Nanobody substitutions against an Actinomycetota phosphoesterase

A glutamate on one strand of the target, a phosphoesterase from Actinomycetota, stood out because its backbone paired directly with the nanobody's CDR3 loop. All structures and outcomes described here were predicted by computer, and none was checked at the bench.

Target sequence: MTRVAVIADTHLPRGSRRLTDECLQLLRAADLILHAGDISTVAVLEELRALGPPVEAVWGNADEPALRELLPKECVVEVEQARIAMVHIPGPRLGREGRLAARFRECSAVVYGHTHMPQAERVGGVWVLNPGSPTERRRATARSLLLLDVAGKKIAPRLVTLT

Starting nanobody: QLQLQESGPGLVKPSETLSLTCTVSGGSISSGNYILSWIRQPPGKGLEWIGHIYSNLSTNYNPSLKNRVTISVDTSKNQFSLKLSSVTAADTAVYYCARFETGEIPTFSRGQGTLVTVSS

Folding the sequences together gives this model.
Amino acid sequence: MTRVAVIADTHLPRGSRRLTDECLQLLRAADLILHAGDISTVAVLEELRALGPPVEAVWGNADEPALRELLPKECVVEVEQARIAMVHIPGPRLGREGRLAARFRECSAVVYGHTHMPQAERVGGVWVLNPGSPTERRRATARSLLLLDVAGKKIAPRLVTLT
Amino acid sequence: QLQLQESGPGLVKPSETLSLTCTVSGGSISSGNYILSWIRQPPGKGLEWIGHIYSNLSTNYNPSLKNRVTISVDTSKNQFSLKLSSVTAADTAVYYCARFETGEIPTFSRGQGTLVTVSS
Repeated sequence: MTRVAVIADTHLPRGSRRLTDECLQLLRAADLILHAGDISTVAVLEELRALGPPVEAVWGNADEPALRELLPKECVVEVEQARIAMVHIPGPRLGREGRLAARFRECSAVVYGHTHMPQAERVGGVWVLNPGSPTERRRATARSLLLLDVAGKKIAPRLVTLT
Repeated sequence: QLQLQESGPGLVKPSETLSLTCTVSGGSISSGNYILSWIRQPPGKGLEWIGHIYSNLSTNYNPSLKNRVTISVDTSKNQFSLKLSSVTAADTAVYYCARFETGEIPTFSRGQGTLVTVSS
């Protein structure tokens, strides 16, 4: 069983945002870290990679230009027999989950960001996932991340709210 | 799909060096750009990253393990290894090797793990 930690919309280093010790502990305890965009600098990406686990990321609309040169707009990562897609901007709100699931129908999950709203919904055999943001709440009830337990092709997502 | 298998002694005495080898099968260890990692899970605890080595041979080690860790690669044997010196009972854990390949489809693979007990 492989543990994948999933974050998005960290928007560092701007403002008073910080990754809490709780969040950092969960990231360090993962096999793999996925970041679904809006990081938002190369220095922050390197700080995440310094935690130990490999980091795979896509760029988002608030990322600095250097990150767009280093990162893809979307990607698919293979973990055991599961494929996990990532894209930052999910497209129009109406019918979003169905369109994402259809677009990535060959994957076990698709992770997106942008909205800062956590989501874990299974549609047509595909997990449609948003980790929220671990550094700011905005309109969500809490700051959050996702932990994914991957066993073969199966994914068990768990939303973790941060204090 | 690449498969990873840990091997080495299951019992190590305190103050000695823990030495493990990871053998890669089903493909070449050196295909693509990669990160080769050692991870452990102490009894009743979460995963702890030990260190990794990149395909360019640069290394990063967990600062909490100080200067006790060495990771090396032997591409001709399709293997990589861990040495953890001066072990204590706190180093008792299940040890895993892992490989992350970057490229068109980034791929994470982990071994099944091997228990190493540090005891007199």

Numbering ran sequentially along each chain, not by an antibody scheme. That glutamate, Glu78, made backbone hydrogen bonds with binder Pro106 and Phe108. Nearby, binder Phe100 lay against target Leu32, Pro54 and Glu56. The nanobody's Trp49 and His52 met the target loop at Gly52, and its Arg110 formed a salt bridge with target Asp31. All substitutions were in the nanobody.

The first variant changed phenylalanine 100 to tyrosine and phenylalanine 108 to tryptophan, both in CDR3. Phe100 had covered the target patch around Pro54, while Phe108 had rested on target Thr2 and Asp31. The pair was predicted to bind much more weakly than the start. No reliable complex emerged, perhaps because one or both sites could not accommodate a larger, more polar ring.

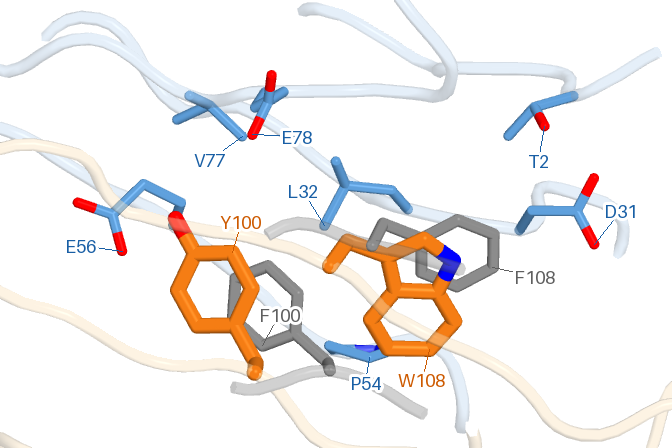
Phenylalanine 100 to tyrosine and phenylalanine 108 to tryptophan, with old side chains gray, new ones orange and target residues, including Asp31, Pro54 and Glu78, blue. Dashes in these pictures mark polar contacts in a single prediction; the description keeps to bonds found in a majority of the models.

Next came proline 106 to tryptophan with phenylalanine 108 to arginine. Both original residues had paired with target Glu78, and the proline had also touched Glu56 and Val77. This was a far poorer predicted binder. Its placement was uncertain, and either substitution could have disturbed the backbone pairing.

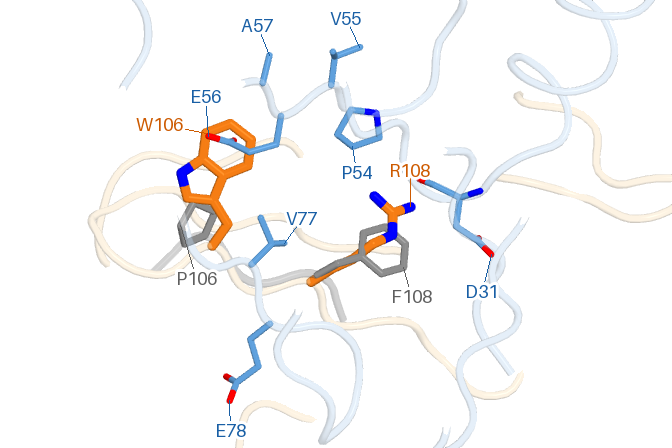
Proline 106 to tryptophan and phenylalanine 108 to arginine, overlaid on the earlier pose near target Asp31, Glu56 and Glu78.

Phenylalanine 100 to valine was combined with isoleucine 105 to valine. Phe100 had reached target Leu32, Pro54 and Glu56, whereas Ile105, also in CDR3, had only grazed Val76, Glu78 and Arg83. Predicted binding was much weaker, with no dependable docking. A short valine at 100 may have left the patch uncovered, though its effect was not isolated.

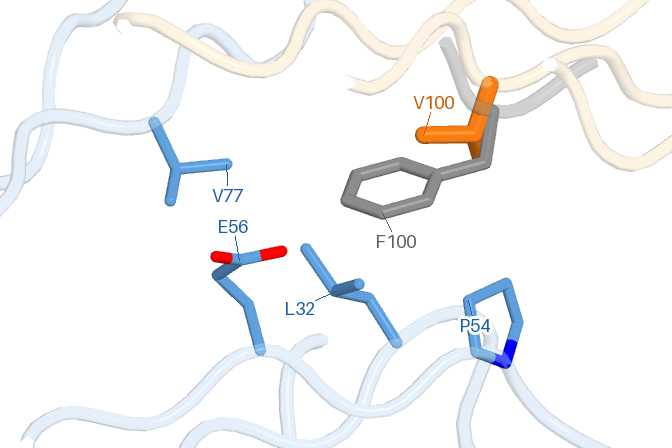
Phenylalanine 100 to valine, superimposed on the earlier pose beside target Leu32, Pro54 and Glu56.

Phenylalanine 108 to leucine, made alone, replaced the ring lying on target Thr2 and Asp31. The variant was predicted to bind far more weakly and could not be placed with confidence. Since leucine is also hydrophobic, the ring's size or flatness probably mattered.

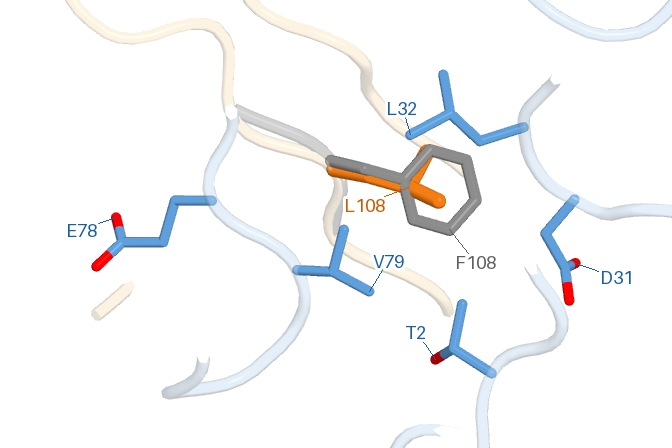
Phenylalanine 108 to leucine beside target Thr2, Asp31 and Val79.

Another variant changed phenylalanine 100 to leucine and glutamate 101 to alanine. Phe100 had contacted target Leu32, Pro54 and Glu56, while its CDR3 neighbour had no consistent partner. The result was a better predicted binder and became the best design so far, with both substitutions carried forward. Leu100 kept Pro54 and Glu56 but lost Leu32. Binder Pro106 gained contact with target Cys75, and binder Thr107 gained a hydrogen bond to target Glu78. Removing a negative charge near an acidic site may have helped, but this variant could not separate the two substitutions.

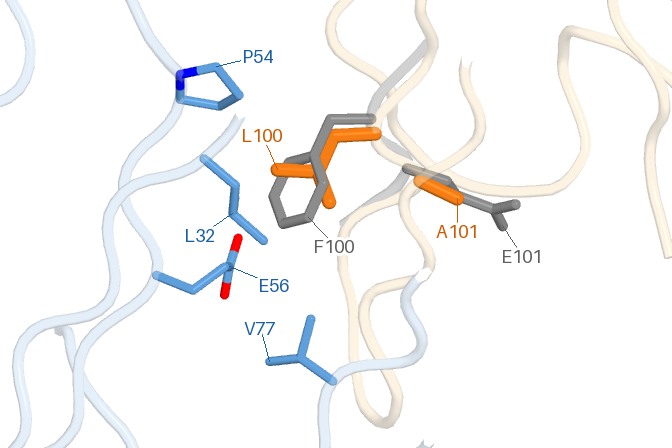
Phenylalanine 100 to leucine and glutamate 101 to alanine near target Leu32, Pro54 and Glu56.

On that background, isoleucine 35 to threonine in CDR1 accompanied leucine 100 to asparagine. Ile35 had brushed target Pro54, and Leu100 had sat against Pro54 and Glu56. Binding was predicted to be much weaker, and no convincing complex formed. Polar side chains were plausibly poor partners for the nonpolar proline ring.

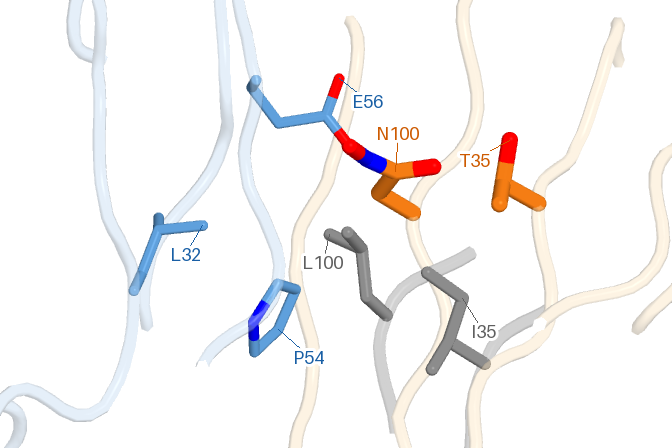
Isoleucine 35 to threonine and leucine 100 to asparagine near target Leu32, Pro54 and Glu56.

Threonine 107 to alanine was paired with phenylalanine 108 to methionine. Thr107 had hydrogen bonded to target Glu78, and Phe108 by now touched target Val79 as well as Thr2 and Asp31. A far poorer predicted binder resulted, without a settled position. The lost hydroxyl, the exchange of a ring for a flexible chain, or both could have been responsible.

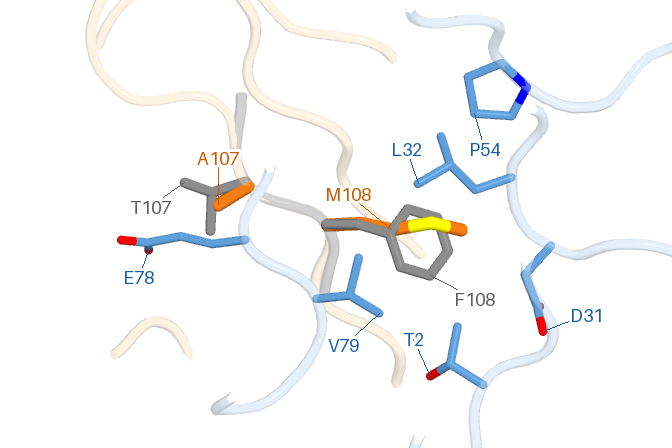
Threonine 107 to alanine and phenylalanine 108 to methionine, laid over the earlier pose near target Thr2, Glu78 and Val79.

The next variant carried histidine 52 to leucine in CDR2 and proline 106 to tyrosine. His52 had hydrogen bonded to the backbone of target Gly52, and Pro106 had nestled against target Glu56, Cys75 and Val77. It was predicted to bind much more weakly. Tyr106 kept the proline's contacts and added a backbone bond to target Val76, but Leu52 scarcely reached Gly52. Elsewhere, binder Gln1 and Trp49 gained hydrogen bonds, Thr107 lost its bond to target Glu78, and Ile105 shifted from Glu78 to Val76. Leucine's side chain cannot replace the histidine's hydrogen bond, and that loss, or the loss of proline's rigidity, may have outweighed the new contacts.

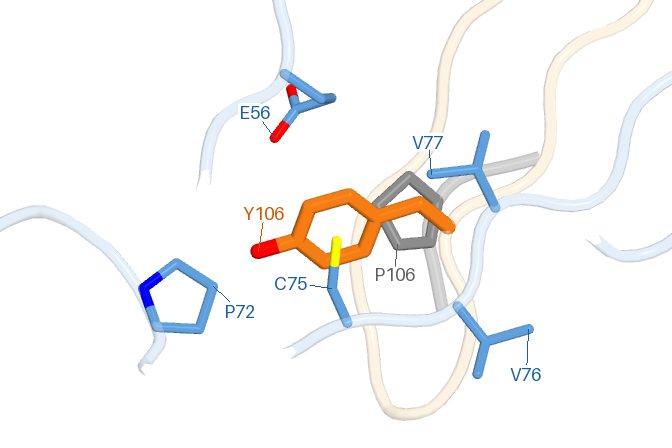
Proline 106 to tyrosine beside target Glu56, Cys75, Val76 and Val77.

Isoleucine 35 to methionine and threonine 107 to histidine altered a glancing contact with target Pro54 and a hydrogen bond to target Glu78. Predicted binding was about the same, and neither was kept. Met35 and binder Phe108 now both lay against Pro54, and His107 preserved the hydrogen bond. However, binder Leu100, Pro106 and Phe108 lost target Glu56, Cys75 and Val79, respectively, so gains and losses may have cancelled.

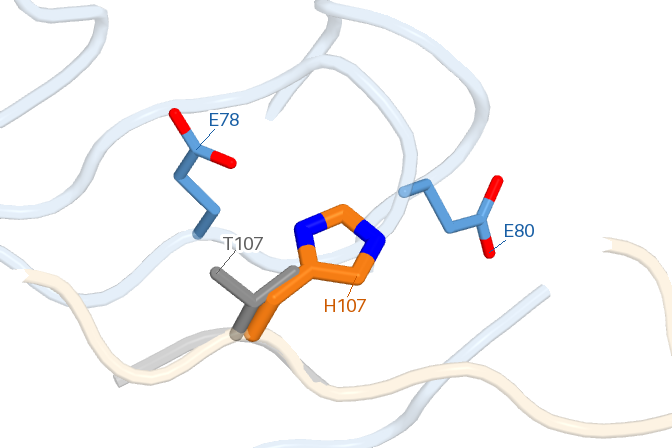
Threonine 107 to histidine beside target Glu78 and Glu80.

Proline 106 to leucine, on its own, replaced the ring seated on target Glu56, Cys75 and Val77. Modelled binding became far weaker, and the nanobody's position was unresolved. Proline restricts the backbone, and it may have held CDR3 in a shape ready to pair with the target strand.

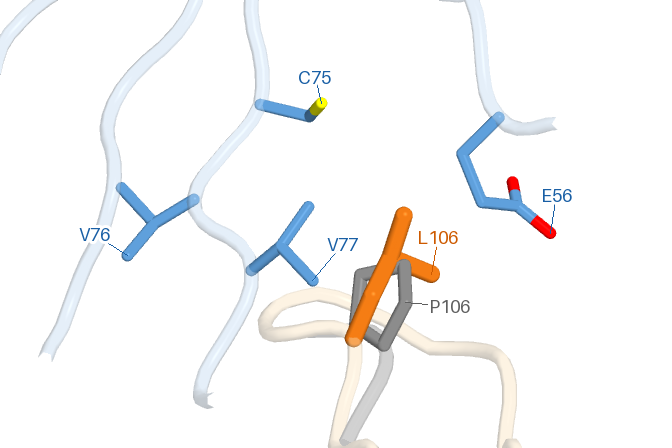
Proline 106 to leucine beside target Glu56, Cys75 and Val77.

Glutamate 104 to leucine came with phenylalanine 108 to lysine. Glu104 in CDR3 had only skimmed target Val76, while Phe108 had lain among target Thr2, Asp31 and Val79. This variant was a much poorer predicted binder and gave no trustworthy arrangement. Lysine might have seemed suited to Asp31, but any attraction apparently failed to offset what the pair removed.

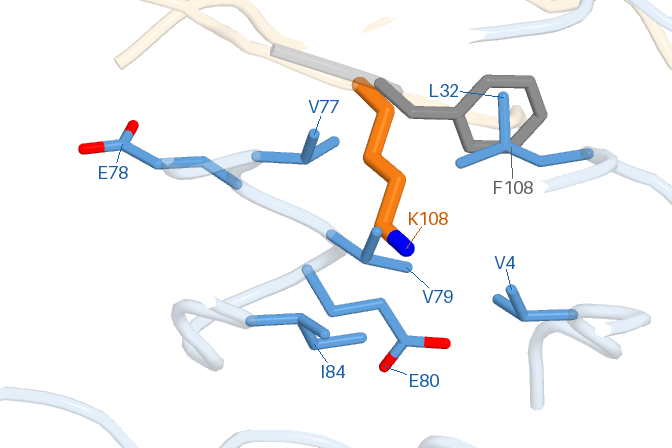
Phenylalanine 108 to lysine, overlaid on the earlier pose near target Leu32, Val77 and Val79.

Leucine 100 to phenylalanine restored the original residue where leucine had touched target Pro54 and Glu56. Predicted binding was essentially unchanged, and Leu100 stayed. The ring regained target Leu32, while binder Pro106 lost target Cys75, and target Glu78 lost its contact with binder Ile105 and its hydrogen bond with Thr107. Because this variant differed from the start only by Ala101, the earlier gain probably came mainly from replacing Glu101.

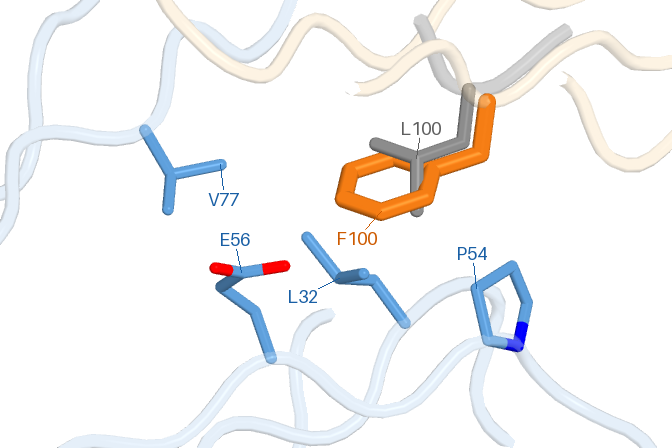
Leucine 100 to phenylalanine beside target Leu32, Pro54 and Glu56.

Isoleucine 35 to phenylalanine enlarged the CDR1 residue that had lightly touched target Pro54. The variant was predicted to bind far more weakly, with no well-defined complex. Methionine had been tolerated here alongside His107, so the rigid ring may have been harder to fit than a flexible chain.

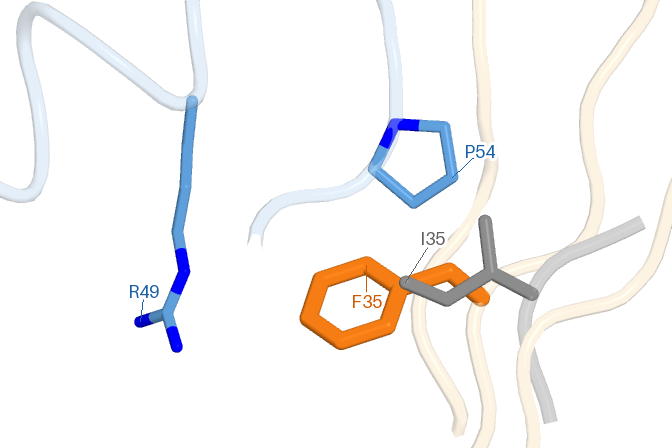
Isoleucine 35 to phenylalanine near target Arg49 and Pro54.

Phenylalanine 108 to valine shortened the side chain spanning target Thr2, Asp31 and Val79. It made a much poorer predicted binder whose docking was unreliable. As with leucine, a branched aliphatic group seemed unable to stand in for the ring.

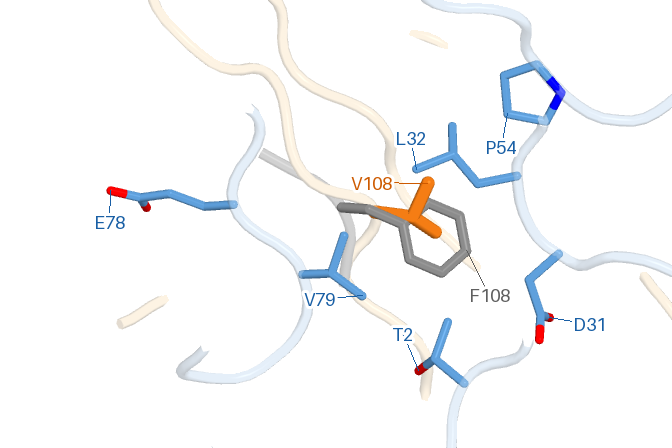
Phenylalanine 108 to valine, superimposed on the earlier pose near target Thr2, Asp31 and Val79.

Leucine 100 to glutamate and phenylalanine 108 to arginine introduced charges where the old residues had met target Pro54 and Glu56, and Thr2, Asp31 and Val79, respectively. Predicted binding fell steeply, and no credible placement was found. Glu100 may have been repelled by Glu56, although losing Phe108 could have been enough.

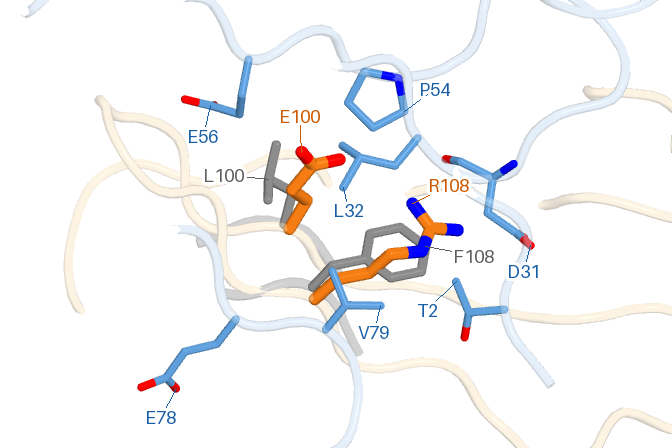
Leucine 100 to glutamate and phenylalanine 108 to arginine, laid over the earlier pose near target Asp31, Pro54 and Glu56.

Serine 58 to isoleucine changed a CDR2 residue with no lasting target contact. The variant was predicted to bind more tightly and became the best design so far, adding Ile58 to Leu100 and Ala101. The isoleucine made no consistent contact either, so the contacts did not explain the gain.

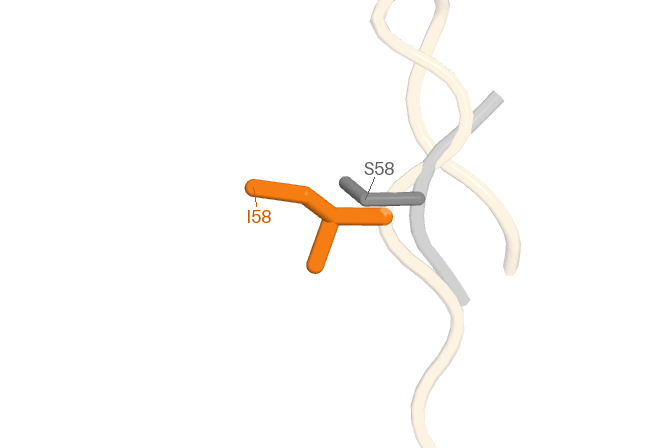
Serine 58 to isoleucine, with no target residue near enough to be drawn.

From there, histidine 52 to phenylalanine was combined with proline 106 to tyrosine. His52 had bonded to the backbone of target Gly52, and Pro106 had paired with target Glu78 while touching Glu56, Cys75 and Val77. Much weaker binding was predicted, and the complex was poorly defined. The missing hydrogen bond or a looser CDR3 could again have been the cause.

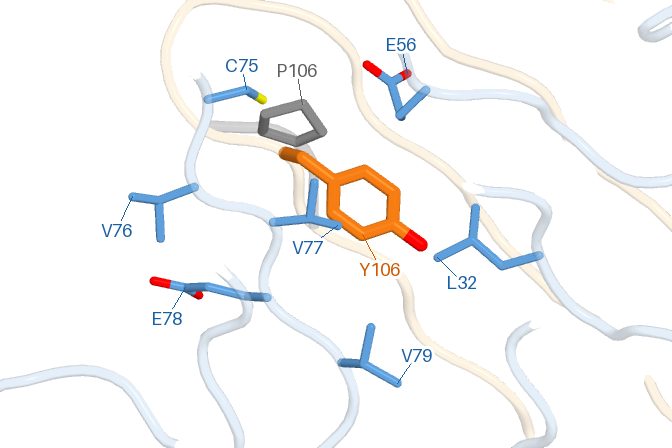
Proline 106 to tyrosine, overlaid on the earlier pose near target Glu56, Cys75 and Val77.

Phenylalanine 108 to serine removed a ring that in this design contacted target Thr2, Asp31, Pro54 and Val79. The variant was a far poorer predicted binder, with no secure position on the target. A small polar side chain presumably left that space unfilled.

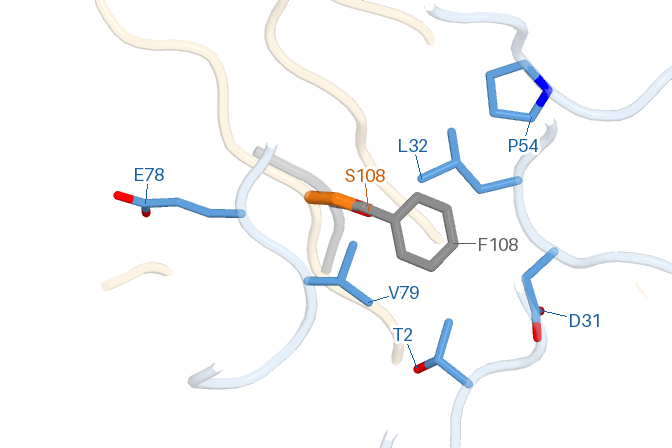
Phenylalanine 108 to serine, superimposed on the earlier pose near target Thr2, Asp31, Pro54 and Val79.

The best design overall carried serine 58 to isoleucine, phenylalanine 100 to leucine and glutamate 101 to alanine. It was predicted to bind much more tightly than the start, and its interface was modelled with moderate confidence.

Final nanobody: QLQLQESGPGLVKPSETLSLTCTVSGGSISSGNYILSWIRQPPGKGLEWIGHIYSNLITNYNPSLKNRVTISVDTSKNQFSLKLSSVTAADTAVYYCARLATGEIPTFSRGQGTLVTVSS

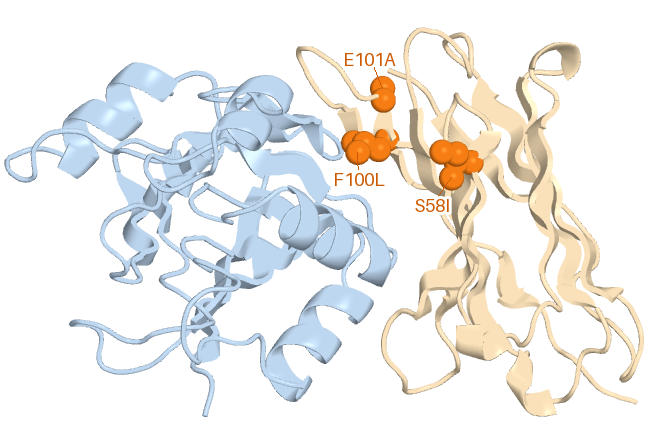
The whole final complex, with the target pale blue, the binder pale orange and side chains that differ from the start as orange spheres.

The predictions favored a binder that paired its CDR3 backbone with target Glu78 through proline at 106 and phenylalanine at 108. Every variant that replaced either was a far poorer predicted binder, including single substitutions at both positions. Position 100 suited a sizeable hydrophobic residue, leucine or phenylalanine, over target Pro54; valine and more polar residues there appeared only in unfavorable pairs. Threonine or histidine at 107 and isoleucine or methionine at 35 were acceptable, while phenylalanine at 35 was one to avoid.

Around that core, the favored design retained binder His52 bonded to target Gly52, although it was never changed alone. It also had framework contacts that were never varied: Leu47 with target Ala29, Trp49 with Gly52, and Arg110 with Met1 and Asp31. The predicted gains appeared to come from Ala101 and Ile58, neither in steady contact with the target. On balance, the predictions favored preserving the proline and aromatic ring along the paired strand and making changes just outside the contact surface.